# Computed substitutions in a 66-residue minibinder against a glycerol dehydratase chain

Target, glycerol dehydratase from Massilioclostridium (possibly one domain of the full protein): MVVKKPSILVYVNHPDETILKEVCAGIEEEGVLFTVEQQQQEDLQELSFEAAKNSMLGSGIGIVDDHIALQISNIAKSKNPFVFYHASKLQCRLIGANSARVVKKKPLKNL
Starting binder, a helical minibinder: QNESEKEAKKLIDEAVKKIEKIKDPESKESFQNNLKSIIKEAESAEDLIDGLKTLLSIIRYMLANQ

Folding the sequences together gives this model.
């Protein structure tokens, strides 16, 4: 059986290009592998939940338009505190970094 | 015991107390299981501390938003 190399999943549906770029930069700065995948799911929180579940790394990111969510596997989808509508570049960079910090076992950055 | 082991024990106690404050039962159970896994799978006191600090930072966000 071939074991896939795990990566953080960034699930996107009609993502704002600037938002996506900043999220990926945040992950890359932390040195963790990530994969961007187009999805049909339009519900932001469901999208990020699916990304977290499928990554096997304990975190996942969803992007719909200029909205972003970080789902962490320990948190119920409906109680996710990391949902940001009309996200700023800074929020996106921090969300990317924090998704990676979950994987690396590092404390999350504030904001 | 060394300082790392003392710190780990303090962080475990803090995690147990904070997880009990989580209102959502599904989330609470998930964090309890994660805490158990971190303790069981840690390869050193330093690895344990790293996992506990990450878990606690997530729990603090959870508690602040419930």
């Amino acid at each position: 059986m071939v074991v896939k190399k795990p990566s953080i999943l960034v699930y996107v549906n009609h993502p704002d290009e600037t938002i996506l770029k900043e999220v990926c930069a945040g992950i890359e700065e932390e040195g963790v592998l990530f994969t961007v995948e187009q999805q049909q799911q339009e519900d932001l929180q469901e999208l990020s939940f699916e990304a977290a579940k499928n990554s096997m790394l304990g975190s996942g990111i969803g992007i719909v338009d200029d909205h972003i969510a970080l789902q962490i596997s320990n948190i119920a989808k409906s109680k996710n505190p990391f949902v940001f509508y009309h996200a700023s570049k800074l929020q996106c960079r921090l969300i990317g970094a924090n998704s990676a910090r979950v994987v690396k076992k590092k404390p999350l950055k504030n904001l | 015991q060394n300082e790392s082991e003392k710190e780990a024990k303090k962080l475990i106690d803090e995690a147990v107390k904070k997880i009990e404050k989580i209102k959502d039962p599904e989330s609470k159970e998930s964090f309890q299981n994660n805490l158990k896994s971190i303790i069981k799978e840690a390869e050193s006191a330093e690895d344990l501390i790293d996992g506990l600090k990450t878990l606690l930072s997530i729990i603090r966000y959870m508690l602040a938003n419930q």

## The site and the starting interface

The binder covers a patch built from several separated stretches of the target. Strand residue I72 leads into a loop containing N74, I75, A76, K79, P81 and F82. Nearby lie R101 and V102 on a helix, then a loop with K105, K106, P107, L108 and N110. The patch therefore mixes greasy surface (I72, I75, P81, F82, V102, P107, L108) with positive charge (K79, K105, K106).

In the starting design, binder helix 2 faces the N74 loop, with S30 hydrogen-bonded to the backbone of N74 and F31 against N74 and I75. Helix 3 covers the rest: D47 forms a salt bridge with K105, T54 sits over K105 and K106, S57 and I58 meet L108, Y61 lies on F82, M62 on I75, and N65 on P81. Just before helix 2, the loop residue D24 rests on K79.

Every structure and binding effect described here is the output of a calculation; none was measured at the bench. Each mutant is compared with the running best, which it replaces only if its predicted binding is better. Where the modelled complex is too uncertain to trust, no new contacts are described.

## S30G/Y61R

The first mutant changes both ends of the interface. S30 hydrogen-bonds through its side chain to the backbone of N74, while Y61 packs on F82 and hydrogen-bonds to the backbone of K109 and L111. Predicted affinity falls sharply, and the running best stays as it is. The mutant's placement is unreliable, so its contacts cannot be read. Glycine has no side chain to replace serine's hydrogen bond, and arginine brings positive charge to a lysine-bearing stretch; either could contribute, and the pair does not separate them.

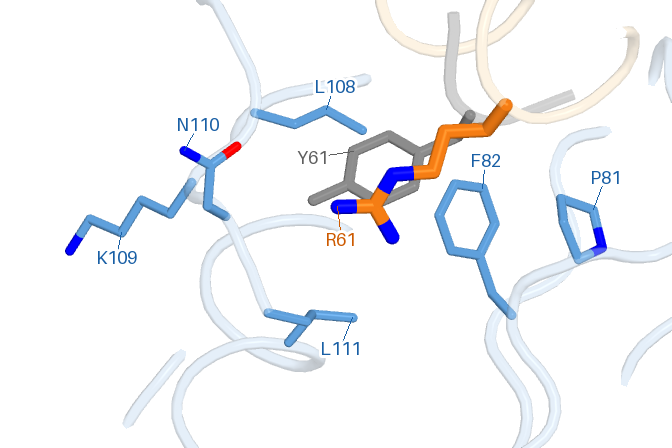
Close-up of Y61R, with the old side chain in gray, the new one in orange and target residues including F82, K109 and L111 in blue. Only one of the repeated predictions is pictured each time, with dashes for its possible hydrogen bonds; some don't hold up in repeat predictions, and the text doesn't count them.

## Y61N

Here Y61 alone is replaced, again putting at stake its packing on F82 and its hydrogen bonds to the backbone of K109 and L111. Predicted binding is reduced, and Y61 is retained. The model does not settle on a dependable arrangement for N61. A likely reason is that asparagine, small and polar, offers F82 much less nonpolar surface than tyrosine does.

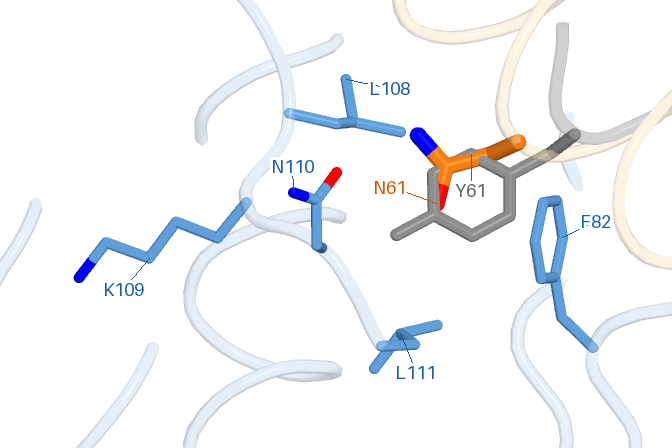
Close-up of Y61N beside target residues F82, K109 and L111.

## S30G

This substitution isolates the helix 2 half of the first mutant, removing the serine side chain that bonds to the backbone of N74 and packs against that residue. It is disfavored by the calculation, though less heavily than the S30G/Y61R pair. S30 stays. No trustworthy pose emerges for G30, but the loss fits the absence of any side chain to make the hydrogen bond.

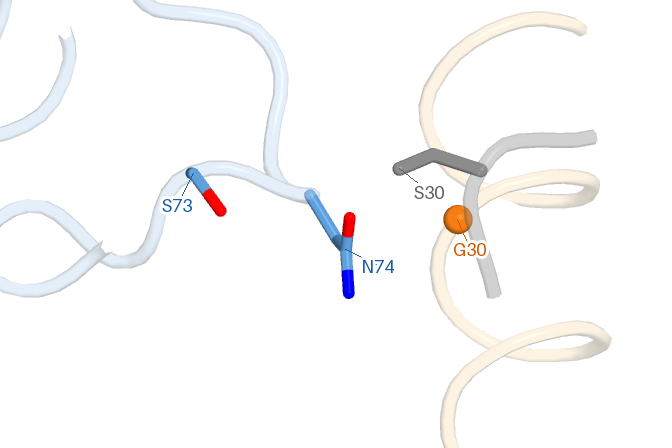
Close-up of S30G near target residues S73 and N74.

## D24N/E26Q

Two acidic residues become their neutral amide counterparts. D24 packs on K79, and E26 makes only slight contact with A76. Predicted affinity drops by a large margin, so both acids are kept. The complex is not modelled with confidence. Loss of negative charge near K79 is a plausible cause, but the two substitutions arrive together and their shares are unknown.

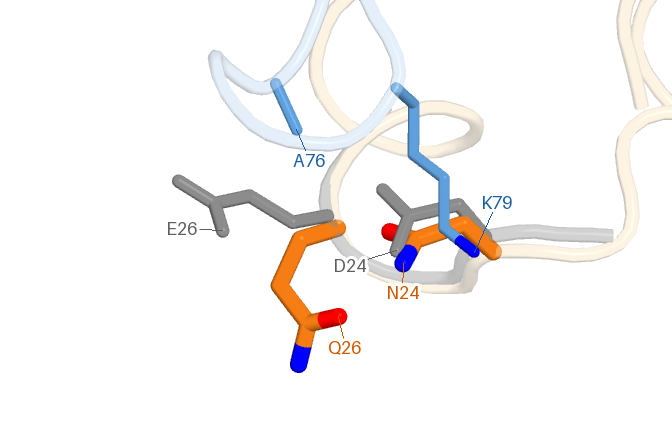
Close-up of D24N and E26Q, laid onto the earlier design's pose, with target residues A76 and K79.

## T54K

T54 lies in the middle of helix 3, packing on K105 and K106 and hydrogen-bonding to the backbone of both. Lysine at this position is expected to reduce affinity greatly, and T54 remains. The new side chain has no reliably predicted position. Like charges offer the simplest inference: a third lysine is brought to a spot already occupied by two from the target.

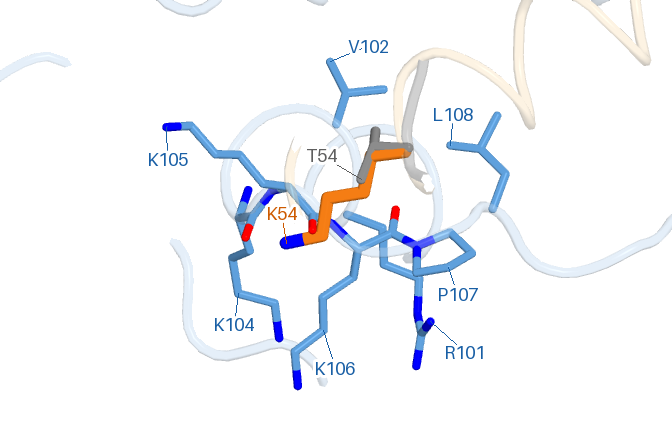
Close-up of T54K, laid onto the earlier design's pose, with target residues including V102, K105, K106 and L108.

## S30N

S30 is tested once more, this time with a larger polar side chain in place of the serine that hydrogen-bonds to the backbone of N74. Predicted binding is again reduced, and serine is kept. Asparagine can also form hydrogen bonds, so polarity alone does not seem to be enough; its greater bulk may suit the spot less well. The uncertain pose leaves that unconfirmed.

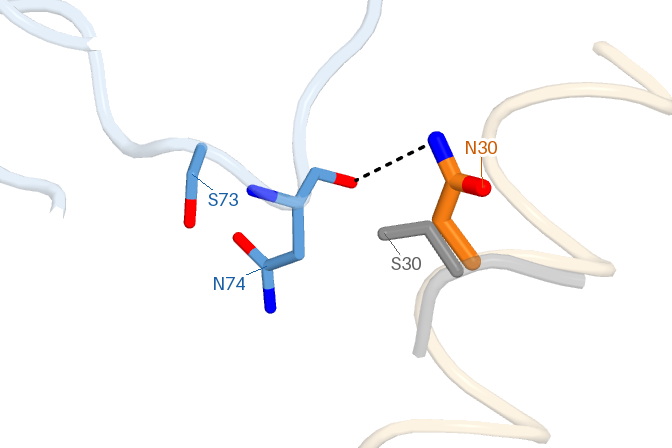
Close-up of S30N near target residues S73 and N74.

## S30G/M62V

Glycine at position 30 is now paired with a change on helix 3, where M62 packs on I75. The calculation disfavors the double mutant, and neither substitution is carried forward. Its interface cannot be read with any certainty. S30G is unfavorable by itself, so it may account for the result; whether the shorter valine at 62 helps or hurts remains open.

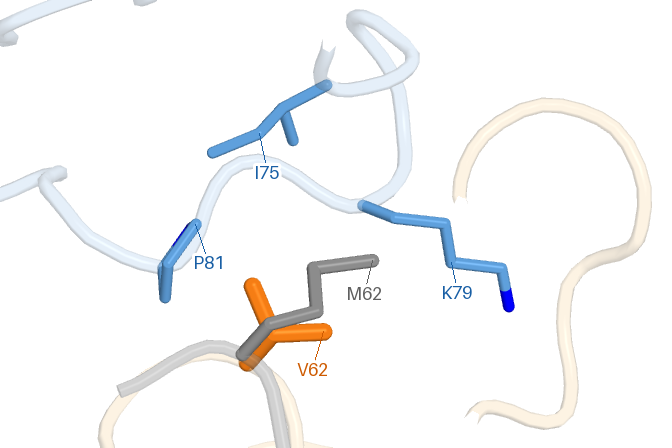
Close-up of M62V with target residues I75, K79 and P81.

## S27A

S27, near the start of helix 2, only grazes N74 and A76. Alanine removes its hydroxyl group and changes little else. Even so, predicted affinity falls steeply, and S27 stays in the running best. The slight contacts of the original serine do not explain so large an effect, and the mutant's own pose is too unsure to help.

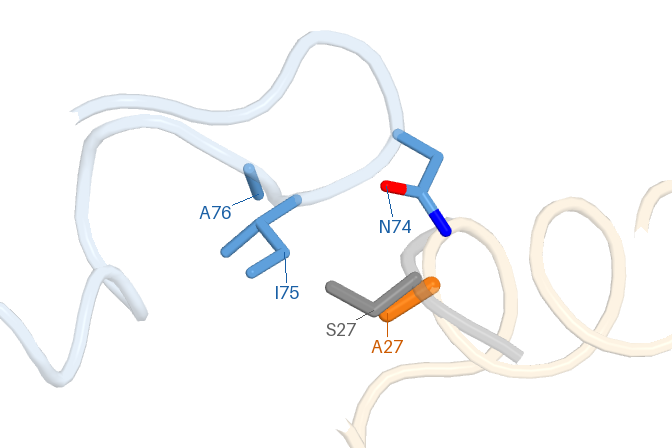
Close-up of S27A with target residues N74, I75 and A76.

## F31W/D50F

Both substitutions introduce large aromatic side chains. F31 packs on N74 and I75 from helix 2, while D50 on helix 3 lightly touches K105. The pair is expected to reduce affinity strongly, and the running best is unchanged. The modelled complex is not dependable. Tryptophan may be too bulky for the N74 loop, and phenylalanine removes a negative charge near a lysine, but the pair cannot say which matters.

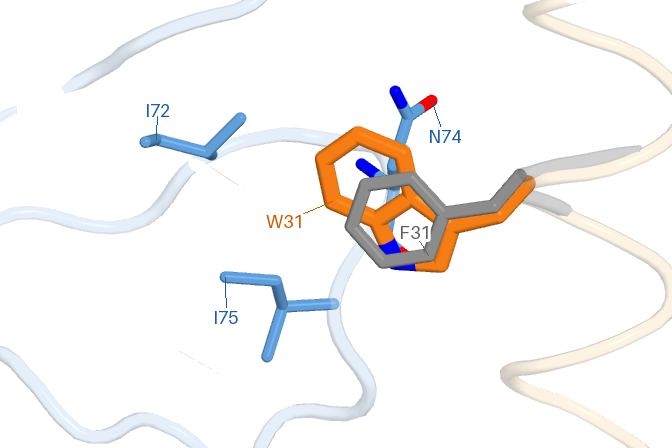
Close-up of F31W, laid onto the earlier design's pose, with target residues I72, N74 and I75.

## D47G

D47 forms a salt bridge with K105, and glycine takes away the whole charged side chain. Predicted affinity falls, and D47 is kept. No firm position is given for the mutant, but the direction agrees with losing an attraction between opposite charges.

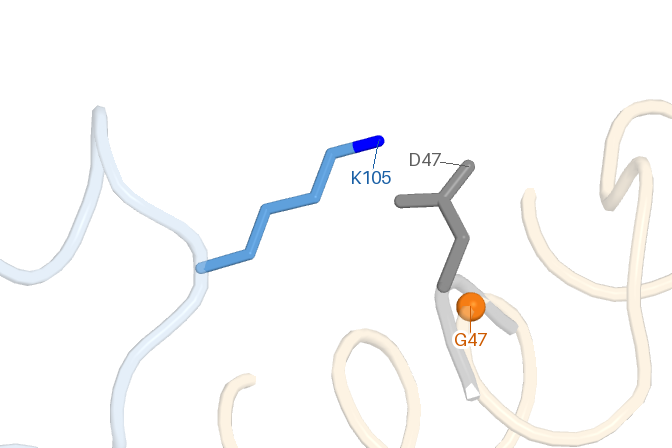
Close-up of D47G beside target residue K105.

## Y61V

Position 61 returns with a small, branched, nonpolar residue. Valine cannot make the side-chain hydrogen bonds that Y61 forms with the backbone of K109 and L111, and it has less surface to lay on F82. Predicted binding is nevertheless improved by a large margin, and Y61V enters the running best. V61 now packs on both P81 and F82. A compact greasy residue appears to suit this nonpolar pair, with the modelled gain outweighing the lost hydrogen bonds.

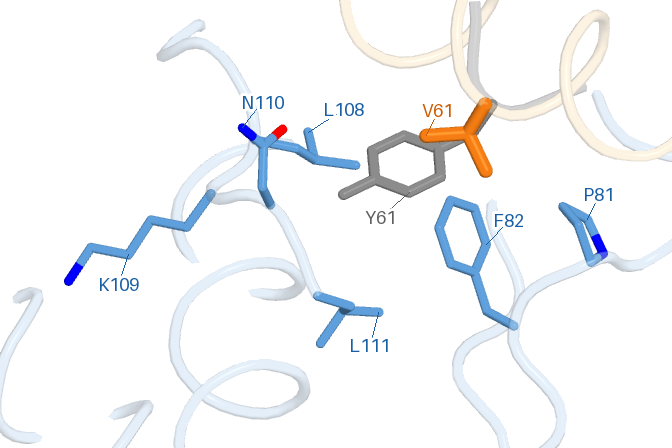
Close-up of Y61V with target residues including P81, F82, K109 and L111.

## D24S

In the background that now carries V61, D24 still packs on K79. Serine keeps a small polar group there but no charge. The calculation strongly disfavors it, and D24 is retained. The pose is not resolved well enough to show what S24 does. As with the earlier D24N/E26Q mutant, the result is consistent with a need for negative charge facing K79.

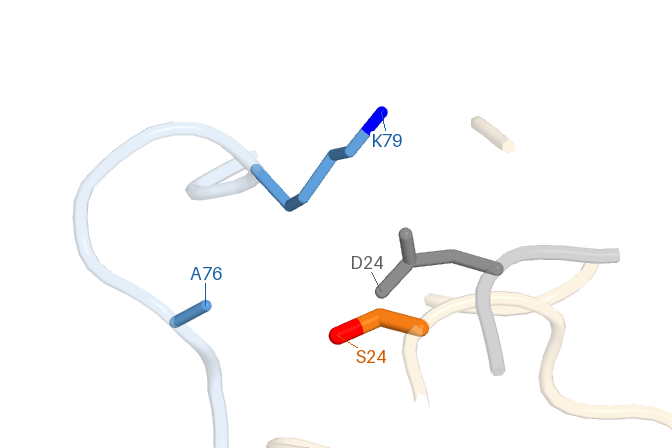
Close-up of D24S with target residues A76 and K79.

## T54L

T54 still hydrogen-bonds to the backbone of K105 and K106 and packs on both residues. Leucine gives up those bonds for a larger nonpolar side chain. Predicted affinity rises greatly, and T54L joins Y61V in the running best. L54 packs on V102, K105, K106 and L108, and D24 is now modelled in a salt bridge with K79. The probable reason is the broader nonpolar contact, especially with V102 and L108.

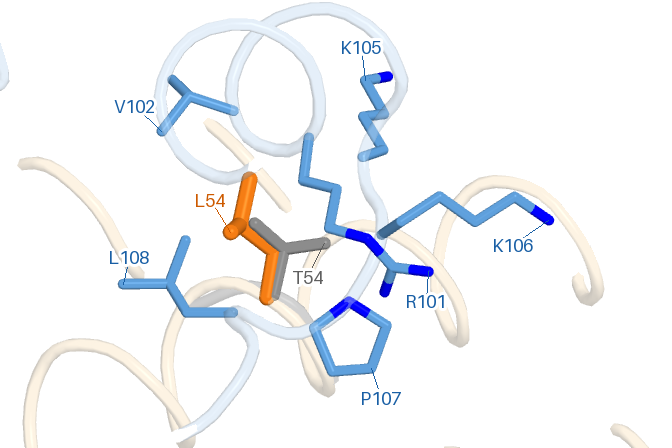
Close-up of T54L with target residues including V102, K105, K106 and L108.

## D47Q

Glutamine at 47 stays polar but lacks the negative charge with which D47 holds K105. Predicted binding is reduced, and aspartate stays. Q47 makes no lasting contact with the target. D50 picks up a salt bridge with K106 and K53 packs on P107, while N34 loses its hydrogen bond to N74. The new contacts evidently do not make up for the changes, and loss of the D47 charge is the likeliest cause.

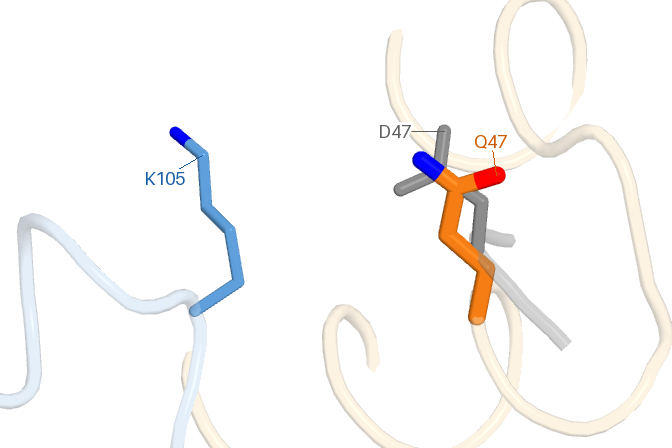
Close-up of D47Q beside target residue K105.

## S30D/F31L

Two neighbors on helix 2 change together: S30, which hydrogen-bonds to the backbone of N74, and F31, which packs on N74. Predicted affinity falls, and both original residues remain. D30 only brushes N74, I75 and A76, L31 has no stable partner, and M62 on helix 3 loses its packing on P81. The weaker contact with the N74 loop fits the outcome, though the pair leaves each residue's share unknown.

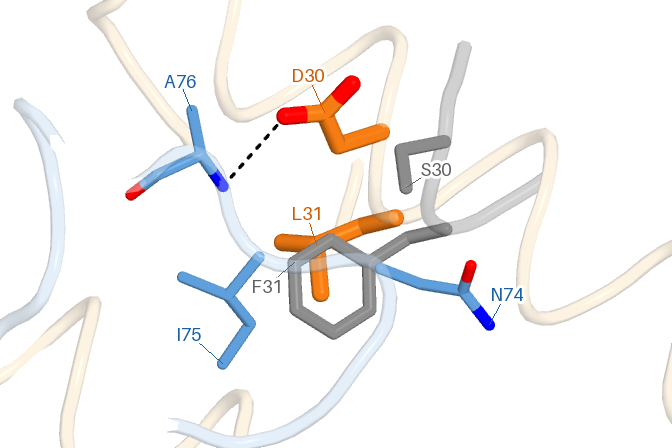
Close-up of S30D and F31L with target residues N74, I75 and A76.

## N34R/K53R

Two arginines are introduced. N34 on helix 2 hydrogen-bonds to N74 and packs on it; K53 on helix 3 lightly touches P107. The double mutant is favored by the calculation, and both substitutions are carried forward with Y61V and T54L. R34 keeps the hydrogen bond and the packing, and R53 touches P107 as lightly as lysine did. The listed contacts thus do not explain the gain, nor can it be assigned to either arginine.

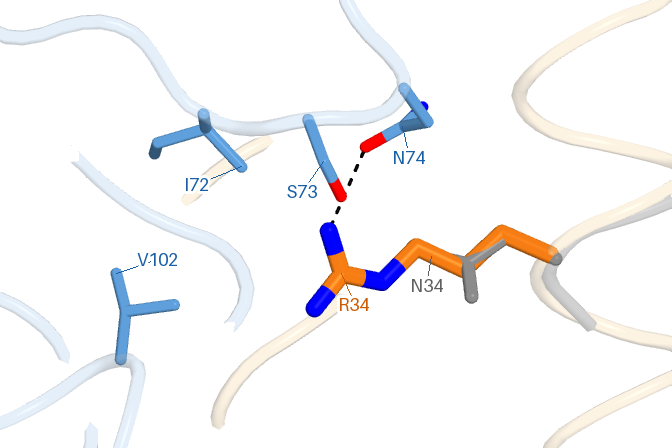
Close-up of N34R with target residues I72, S73, N74 and V102.

## D50K/L54Y

D50 lightly touches K105, while L54 packs on V102, K105, K106 and L108. The mutant reverses the charge at 50 and puts a larger, aromatic side chain at 54. Predicted affinity falls sharply, and the running best keeps D50 and L54. The complex has no dependable pose. Added positive charge near the lysines and the replacement of a well-packed leucine are both possible causes, and they are not separated.

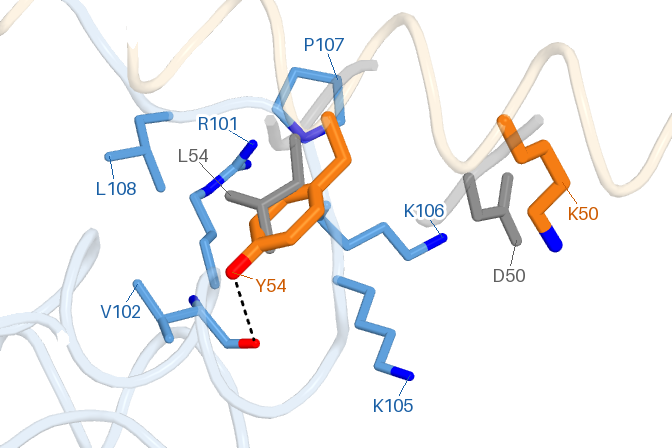
Close-up of D50K and L54Y, laid onto the earlier design's pose, with target residues including V102, K105, K106 and L108.

## E26R

E26 makes slight contact with A76 at the start of helix 2, and arginine reverses its charge. Predicted binding is essentially unchanged, so E26 stays. R26 touches A76 just as lightly, but the salt bridge between D24 and K79 is no longer present. Such a peripheral contact may matter little; why losing the salt bridge costs nothing overall is not clear from the contacts.

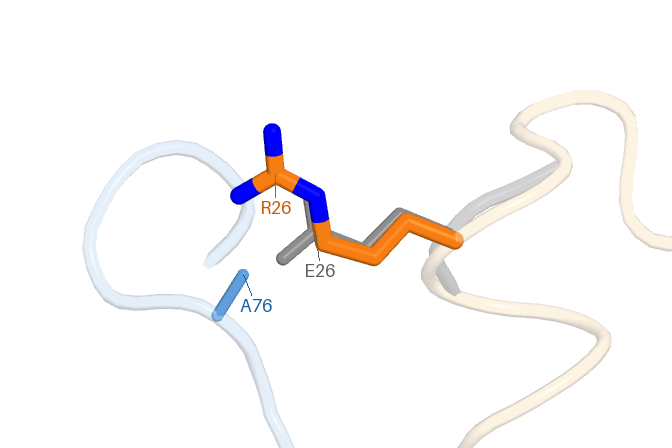
Close-up of E26R beside target residue A76.

## The final design

The overall best is the N34R/K53R mutant, which carries four substitutions relative to the start: N34R, K53R, T54L and Y61V. Its predicted affinity is far above that of the starting design, and its interface is modelled with confidence.

Final binder: QNESEKEAKKLIDEAVKKIEKIKDPESKESFQNRLKSIIKEAESAEDLIDGLRLLLSIIRVMLANQ

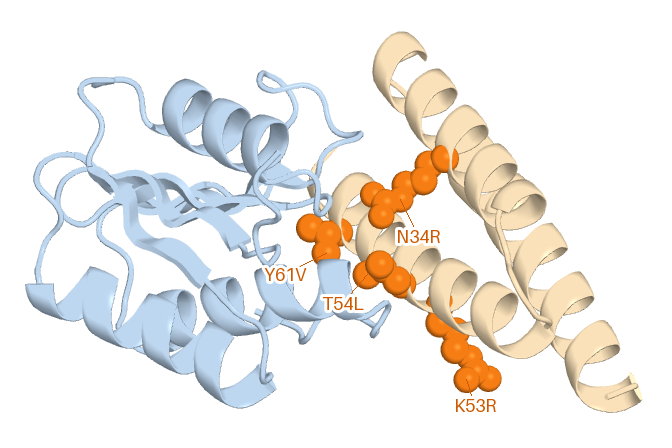
The whole final complex, with the target in pale blue, the binder in pale orange and the side chains that differ from the start as orange spheres.

## What this target wants from a binder

The predictions favor a nonpolar core along helix 3. Leucine at 54 suits the surface formed by V102, L108 and the flanks of K105 and K106; lysine there is strongly disfavored, and tyrosine fares badly when paired with D50K. Valine at 61 suits P81 and F82 better than tyrosine, while asparagine is worse than tyrosine, as is arginine when paired with S30G. I58 on I72 and L108, and M62 on I75 and P81, extend this greasy contact, although I58 is never varied and M62 only alongside S30G.

Around that core, the predictions favor negative charge facing the target's lysines. Aspartate at 47 pairs with K105, and both glycine and glutamine are worse. Aspartate at 24 faces K79, and serine there is much worse, as is asparagine alongside E26Q. The unchanged result for E26R cautions against crediting the modelled D24 salt bridge alone. Position 50 is less certain, since both of its changes come with others.

Against the N74 loop, a small hydroxyl side chain at 30 is favored: glycine and asparagine are each worse, and aspartate is worse in company with F31L. Phenylalanine at 31 looks suitable, but it is never tested alone. Serine at 27 is worth keeping, for reasons the contacts do not show. Arginine at 34 and 53 is favored only as a pair.

The things to avoid are added positive charge beside K105 and K106, loss of the aspartates at 24 and 47, and polar replacements where the target offers proline, phenylalanine or leucine.